# Editing a minibinder against the decarboxylase UlaD

The starting design is a 70-residue minibinder whose three helices lie against a largely helical surface of its target, 3-keto-L-gulonate-6-phosphate decarboxylase UlaD from Actinomycetes. Every structure and outcome here is computed, and none is measured.

Target sequence: MRPRLQVAVDNPDLVSALSALNRAEPAVDVIECGTILIIAEGLRAVREIRALYPGKTILADVRIAEAGSLISRHCFEAGATWVSCVSGASLATIGQVVKVAAEFGGEVQVELGESYDAERARAWRELGVGHVIVKRSRDREAAGDLSWGPDDLARISELAGLGFTVTITGGIKAAELGAFAGAPVGVVIAGRSIMGARDPLAAAQELQEAIGRTWP

Starting design: GAEQLRAAARRYRDDDEKLYFIYPLLAGIAAQPDEDLDPEEREEKRAAEEILGELYERFGERYEEDERRR

Binder helices 1 and 2 cover a hydrophobic patch around target Ile36, Ile38, Ile39 and Leu43. The following loop runs past target Gly113 and Glu114. Helix 3 begins with salt bridges to target Lys135 and Arg138 and ends beside target Ala67.

Edits always refer to the binder. Each candidate is compared with the parent sequence, the best design so far, from which it is made.

## Candidate 1

The edits are p.Gln4Leu and p.Glu35Asp. Binder Gln4, in helix 1, rests on target Pro12 and Ile36, while loop residue Glu35 grazes target Glu114 and Ser115.

In predicted binding, the variant falls far short of the parent sequence and is set aside. It cannot be placed reliably on the target, so contacts offer no explanation.

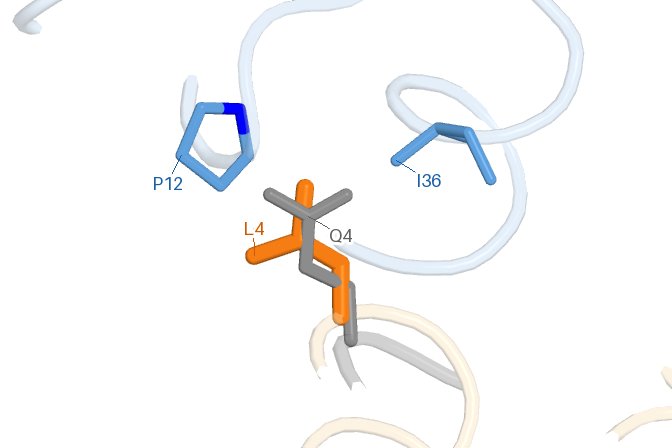
The p.Gln4Leu edit beside target Pro12 and Ile36, with the old side chain gray, the new one orange and target residues blue. These views use one predicted model apiece and draw its polar contacts as dashes; the description keeps to bonds found in a majority of the models.

## Candidate 2

The edit p.Leu5Ile changes a helix 1 residue lying against target Ile36 and Ile39.

Predicted affinity rises, and the candidate becomes the parent sequence. Binder Ile5 touches only target Ile36, while binder Tyr12 gains a hydrogen bond to the backbone of target Ile39. Isoleucine branches closer to the main chain than leucine does, which may let the helix settle more favorably.

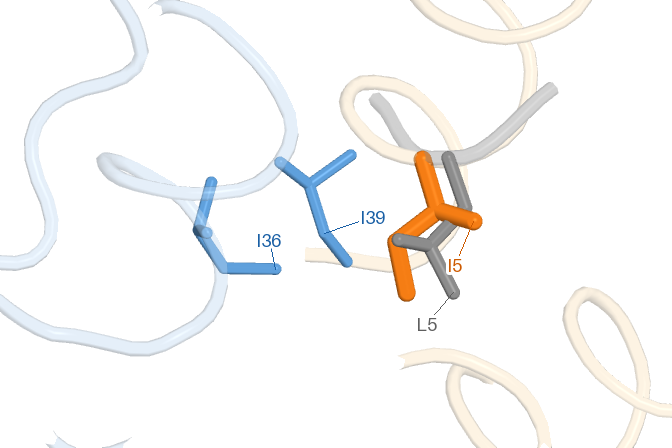
The p.Leu5Ile edit with target Ile36 and Ile39.

## Candidate 3

This candidate combines p.Ala27Arg in helix 2 with the loop edits p.Glu35Phe and p.Asp36Lys. Binder Ala27 skims target Ala65, and binder Glu35 hydrogen-bonds to target Ser115. Binder Asp36 rests on target Gly113 and hydrogen-bonds with target Glu114, Lys135 and Arg138.

With these edits, binding is expected to drop sharply, so the parent sequence stays. Binder Arg27 forms a salt bridge with target Glu66 and the loop finds new partners, but helix 2 loses contacts with target Ile38 and Gly42. Placing binder Lys36 against the likewise positive target Lys135 may also be costly.

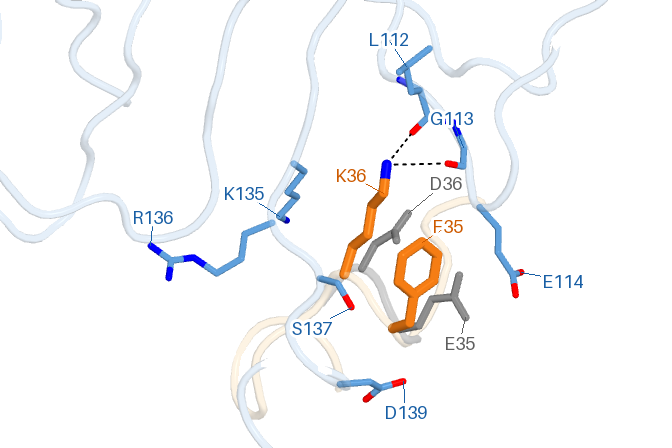
The p.Asp36Lys and p.Glu35Phe edits near target Leu112, Glu114, Lys135 and Asp139, with the old binder overlaid on the new pose.

## Candidate 4

Both p.Phe21Gln and p.Leu25Ala lie in helix 2. Binder Phe21 covers target Ile38, Gly42 and Leu43, and binder Leu25 meets target Ile38, Ile39 and Val62.

The edits are predicted to make the binder far inferior and are dropped. Binder Gln21 hydrogen-bonds to the backbone of target Leu43, while binder Ala25 reaches only target Ile39. The new polar contact probably cannot repay the lost hydrophobic burial.

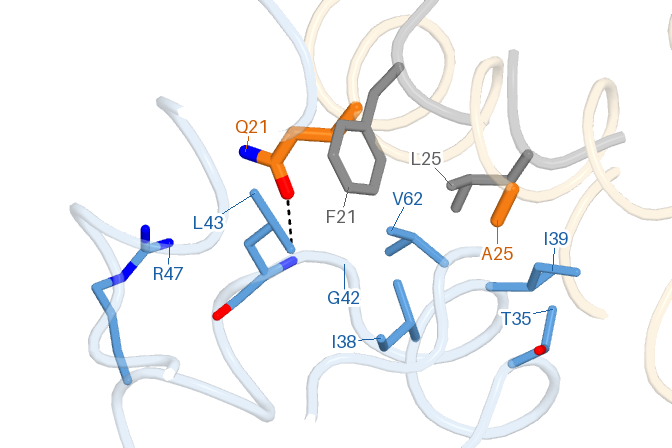
The p.Phe21Gln and p.Leu25Ala edits among target Ile38, Ile39, Leu43 and Val62.

## Candidate 5

Here p.Phe21Leu alone replaces the ring that covers target Ile38, Gly42 and Leu43.

Against the parent sequence, computed binding is judged much worse, and the candidate is set aside. Binder Leu21 keeps target Gly42 and Leu43 but misses target Ile38, and polar contacts elsewhere disappear. In this background, leucine seems too small to stand in for the ring.

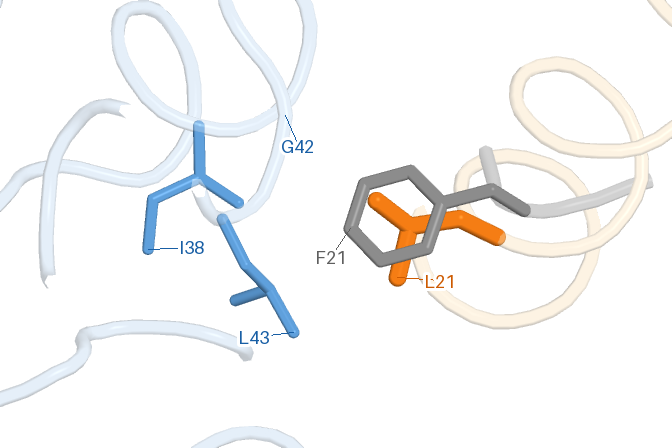
The p.Phe21Leu edit with target Ile38, Gly42 and Leu43.

## Candidate 6

The edits p.Gln4Ser and p.Ile29Ala shorten two side chains. Binder Gln4 contacts target Pro12 and Ile36, and Ile29, in helix 2, leans on target Thr35.

The variant's modelled binding greatly underperforms that of the parent sequence, which is retained. Binder Ser4 hardly reaches the old partners, and binder Ala29 has no lasting contact. Lost packing is the likely cost, though it cannot be apportioned between the edits.

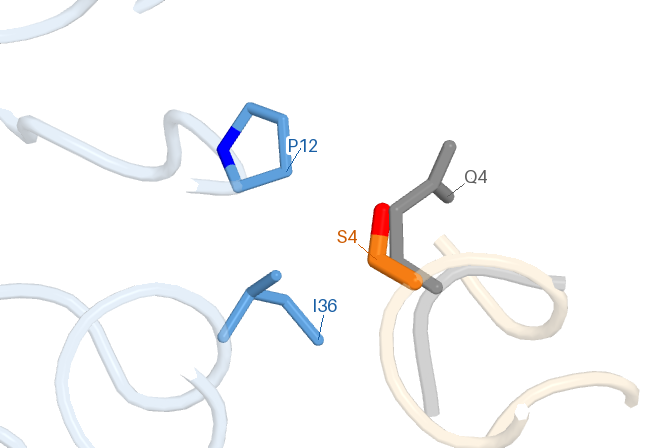
The p.Gln4Ser edit with target Pro12 and Ile36.

## Candidate 7

The edits are p.Leu25Ala, p.Gly28Pro and p.Gln32Arg. Binder Leu25 sits among target Ile38, Ile39 and Val62, and binder Gly28 brushes target Arg63, Ala65 and Val86. Binder Gln32, in the loop, also contacts that valine.

Predicted affinity falls steeply, and the edits are dropped. No dependable bound arrangement emerges. Proline lacks the amide hydrogen that a helix uses for bonding and may distort helix 2, but its effect is not isolated.

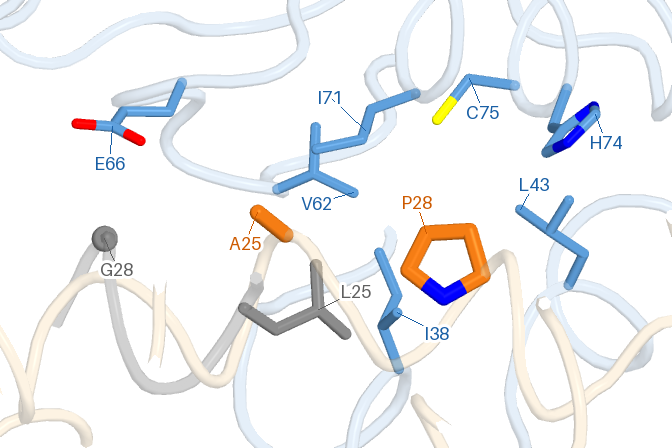
The p.Leu25Ala and p.Gly28Pro edits near target Ile38, Val62, Glu66 and Ile71.

## Candidate 8

This candidate joins p.Phe21Leu, p.Pro24Ser and p.Arg70Gln. Binder Phe21 covers target Ile38, Gly42 and Leu43, while Pro24, a helical turn along, touches target Ile71. The binder's terminal Arg70 lies on target Leu70.

With these edits, binding is expected to go up, and all three enter the parent sequence. Binder Leu21 contacts target Leu43, and binder Ser24 keeps target Ile71. Binder Gln70 hydrogen-bonds to target Thr93 and the Gly68 backbone while touching target Ala67 and Gln96.

Since p.Phe21Leu alone is unfavorable, one or both companion edits apparently compensate. They may anchor the terminus or relieve proline strain in helix 2.

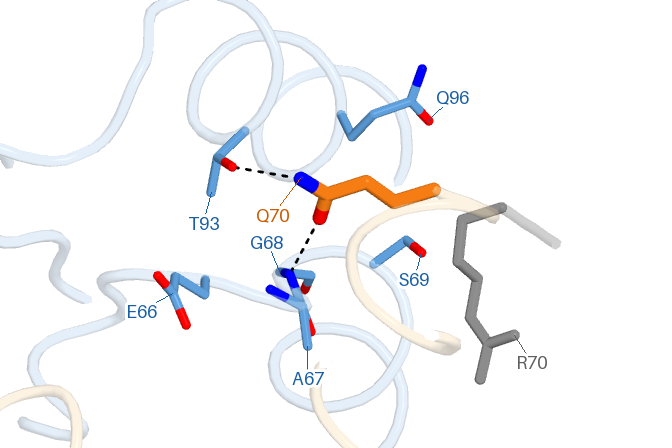
The p.Arg70Gln edit near target Ala67, Gly68, Thr93 and Gln96, with the old binder overlaid on the new pose.

## Candidate 9

The edits are p.Arg11Ala in helix 1 and p.Glu44Met in helix 3. Binder Arg11 hydrogen-bonds to the backbone of target Ala40, and binder Glu44 lies against target Ile36.

In modelled binding, the pair makes the binder far inferior and is not kept. Binder Met44 preserves its contact, but binder Ala11 has no stable partner. The missing hydrogen bond is a plausible cause, although both edits also remove a charge.

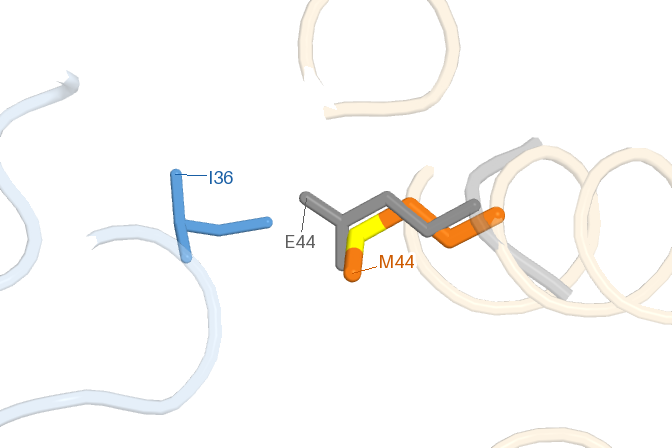
The p.Glu44Met edit beside target Ile36.

## Candidate 10

With p.Arg11Leu and p.Glu44Tyr, the same positions change: the arginine bonded to target Ala40 and the glutamate beside target Ile36.

Predicted binding is judged far worse than that of the parent sequence, which stays. Binder Tyr44 still meets target Ile36, but binder Gln4 loses it, and binder Leu11 finds no steady contact. Hydrophobic bulk seems a poor replacement for this charged pair, though neither position is tested alone.

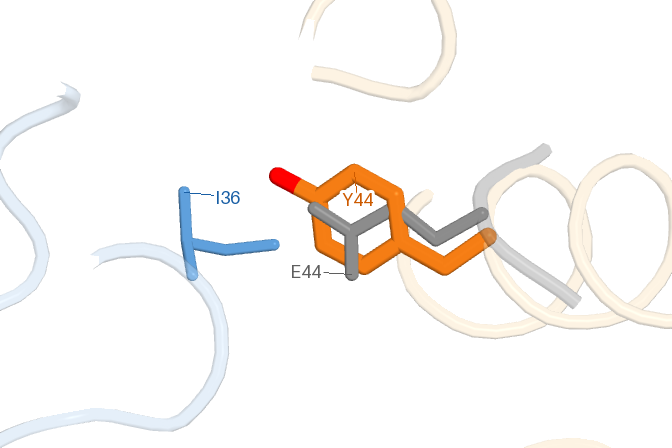
The p.Glu44Tyr edit beside target Ile36.

## Candidate 11

The edit p.Ala8Glu replaces a helix 1 methyl group that rests on target Ile39.

The variant trails the parent sequence by a wide margin in computed binding and is discarded. Binder Glu8 contacts target Ala40 instead, and binder Gln4 loses target Pro12. A long, charged side chain probably fits poorly against this nonpolar surface and shifts the helix.

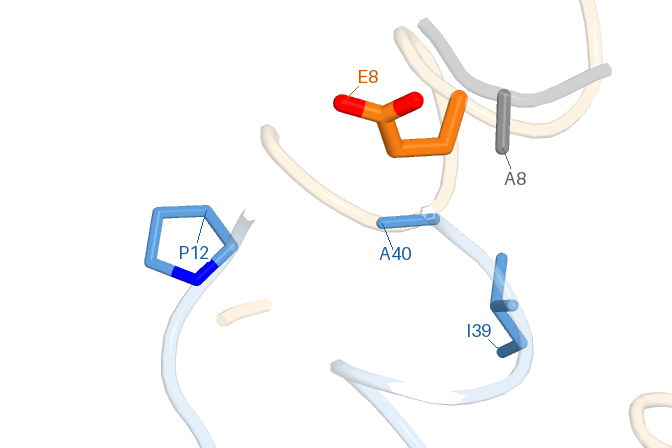
The p.Ala8Glu edit with target Pro12, Ile39 and Ala40.

## Candidate 12

The edit p.Leu37Gln alters a loop residue in glancing contact with target Arg138.

Predicted affinity falls, and the parent sequence stands. Binder Gln37 makes the same marginal contact, so the interface does not explain the loss. Leucine may help shape the binder's own loop.

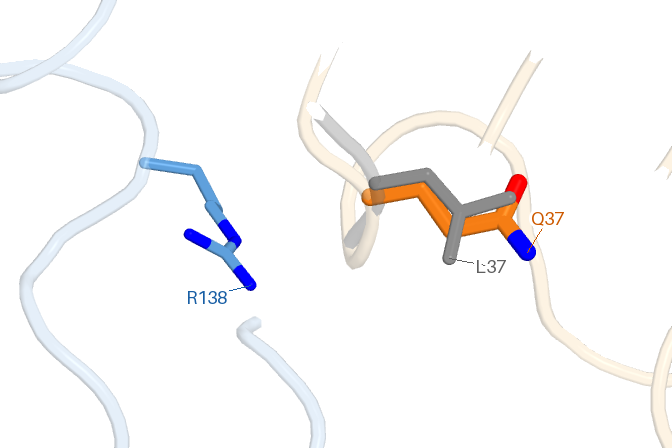
The p.Leu37Gln edit beside target Arg138.

## Candidate 13

Helix 3 receives p.Glu40Leu, p.Glu41Ser and p.Glu67Phe. Binder Glu40 just reaches target Arg192, binder Glu41 forms a salt bridge with target Arg138, and binder Glu67 contacts target Glu66.

If these edits are applied, binding is expected to go far down, so none is kept. Binder Phe67 still touches target Glu66, but binder Leu40 and Ser41 disengage. Removing acids that face target arginines probably sacrifices useful attraction.

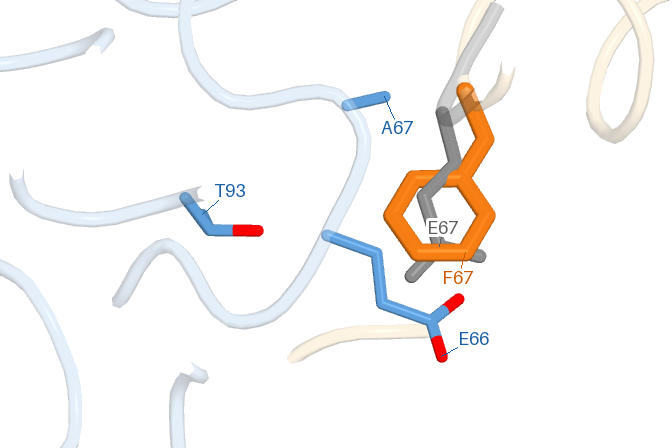
The p.Glu67Phe edit with target Glu66, Ala67 and Thr93.

## Candidate 14

The edits are p.Lys18Gln and p.Glu67Asp. Binder Lys18, in helix 2, has no persistent target contact, while binder Glu67 lies against target Glu66.

The pair is predicted to make the binder superior, and both edits enter the parent sequence. Binder Gln18 lightly touches target Ile38, Ile39, Glu41 and Gly42. Binder Asp67 contacts target Glu66 and Ala67 and hydrogen-bonds to the latter's backbone. That bond may outweigh repulsion between the neighboring acids, but the gain could equally come from position 18.

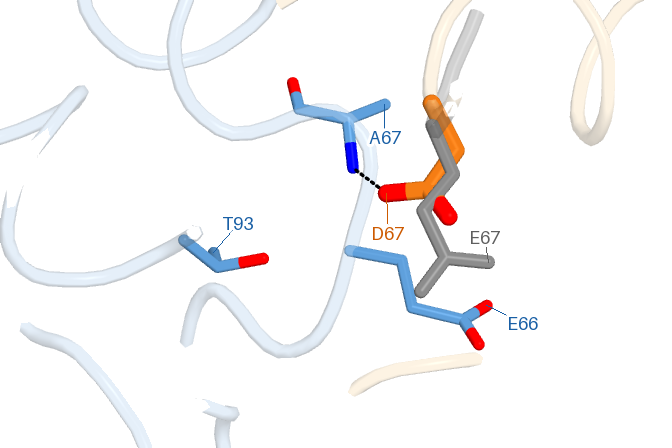
The p.Glu67Asp edit with target Glu66, Ala67 and Thr93.

## Candidate 15

The edits p.Ile5Leu, p.Asp67Glu and p.Gln70Arg restore starting residues. Binder Ile5 contacts target Ile36, binder Asp67 meets target Glu66 and Ala67, and binder Gln70 engages target Gly68, Thr93 and Gln96.

Computed binding is judged much worse, and the parent sequence is retained. Binder Leu5 switches to target Ile39, and binder Arg70 loses the terminal hydrogen bonds. Binder Glu67 keeps the backbone bond to target Ala67, which suggests that the other two reversals may matter more.

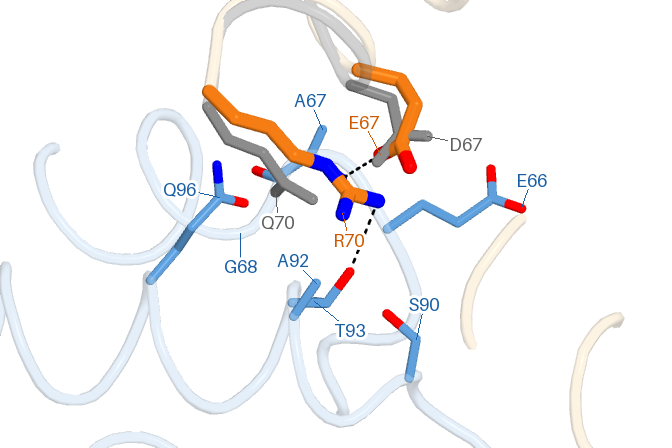
The p.Asp67Glu and p.Gln70Arg edits near target Glu66, Ala67, Gly68, Thr93 and Gln96.

## Candidate 16

The edit p.Gln18Asp changes the residue that skirts target Ile38, Ile39, Glu41 and Gly42.

The variant greatly underperforms the parent sequence in predicted binding and is set aside. Binder Asp18 gains contact with target Gly42 and a hydrogen bond to the target Leu43 backbone, while binder Tyr12 changes partners. These gains do not explain the result. Partly burying a negative charge near target Glu41 may cost more than they return.

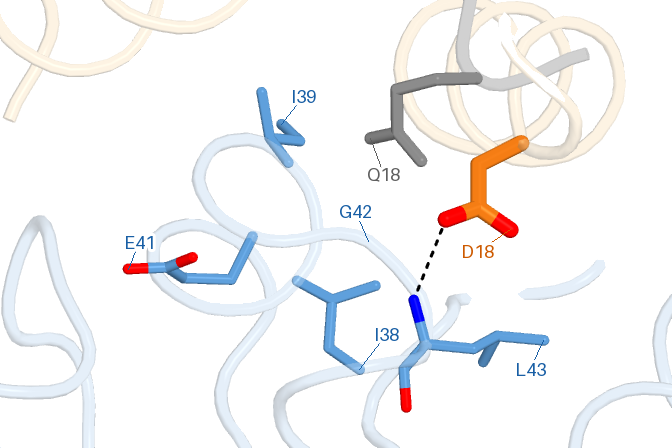
The p.Gln18Asp edit with target Glu41, Gly42 and Leu43.

## Candidate 17

The edits are p.Tyr20Phe, p.Asp36Phe and p.Tyr63Phe. Binder Tyr20, in helix 2, grazes target Leu70, and Tyr63, in helix 3, covers target Glu66 and Ala67. Binder Asp36 touches target Gly113 and hydrogen-bonds with target Glu114 and Lys135.

Predicted affinity holds roughly steady, and the parent sequence stays. Binder Phe20 rests on target Ala67 and Leu70, binder Phe63 keeps its partners, and binder Phe36 spreads over target Gly113 and Lys135 through Ser137. Added packing may offset lost polar contacts, including the salt bridge to target Arg138.

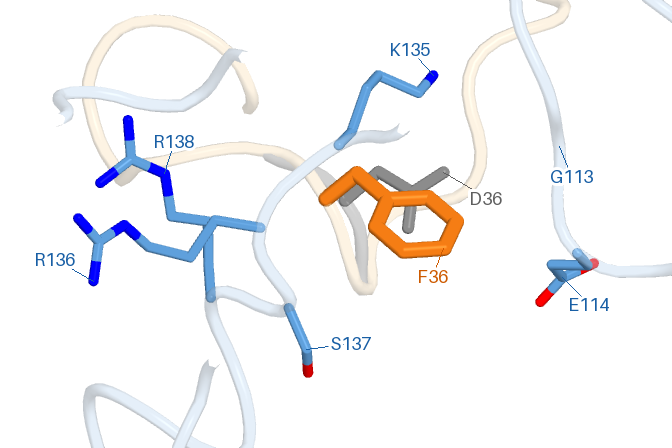
The p.Asp36Phe edit near target Gly113, Glu114 and Lys135 through Arg138, with the old binder overlaid on the new pose.

## Candidate 18

Helix 2 receives p.Leu21Ile and p.Leu25Phe. Binder Leu21 lies on target Gly42 and Leu43, and binder Leu25 on target Ile38, Ile39 and Val62.

With these edits, binding is expected to decline steeply, and neither is kept. Binder Ile21 loses steady contact, binder Phe25 misses target Ile39, and binder Ile29 leaves target Thr35. Both replacements are hydrophobic, so the patch appears to select for shape as well.

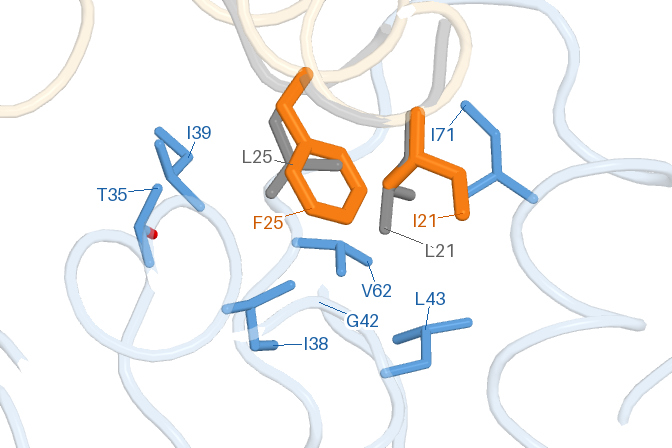
The p.Leu25Phe and p.Leu21Ile edits among target Thr35, Ile38, Ile39, Leu43 and Val62.

## The resulting design and what the target favors

The best design is candidate 14, with predicted binding far better than that of the starting design. It carries p.Leu5Ile, p.Lys18Gln, p.Phe21Leu, p.Pro24Ser, p.Glu67Asp and p.Arg70Gln, and its interface is modelled with confidence.

Final design: GAEQIRAAARRYRDDDEQLYLIYSLLAGIAAQPDEDLDPEEREEKRAAEEILGELYERFGERYEEDDRRQ

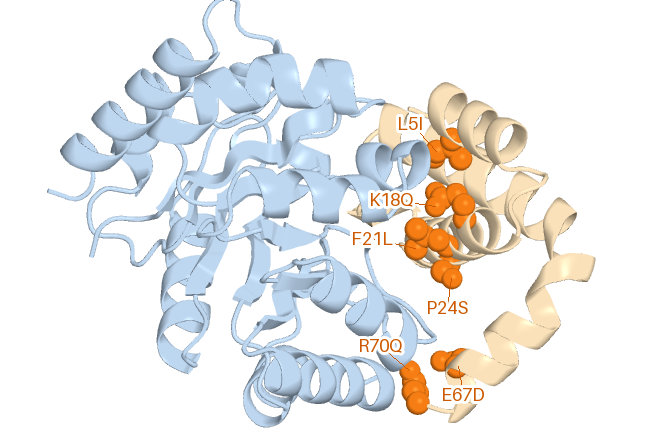
The final complex, with the target pale blue, the binder pale orange and side chains that differ from the start as orange spheres.

The predictions favor a closely fitted nonpolar face over target Thr35 through Leu43 and Val62. On the binder, this means isoleucine at 5 and 29, a small alanine at 8 and leucine at 25. Leucine at 21 is favored only in company with binder Ser24 and Gln70; without them, phenylalanine does much better.

Around this face, the predictions favor polar binder residues: Gln4 beside target Pro12, Arg11 and Tyr12 bonding to the target Ala40 backbone, and acids at 40 and 41 facing target Arg192 and Arg138. Binder Asp67 and Gln70 supply hydrogen bonds at the far end, while binder position 36 accepts aspartate or, in the combination tried, phenylalanine. Many of these preferences rest on grouped edits and remain tentative.

The changes predicted to be worth avoiding are acids at binder positions 8 and 18, glutamine in place of Leu37, shrinking or enlarging Leu25, and stripping the charged side chains that bond to the target around the hydrophobic patch.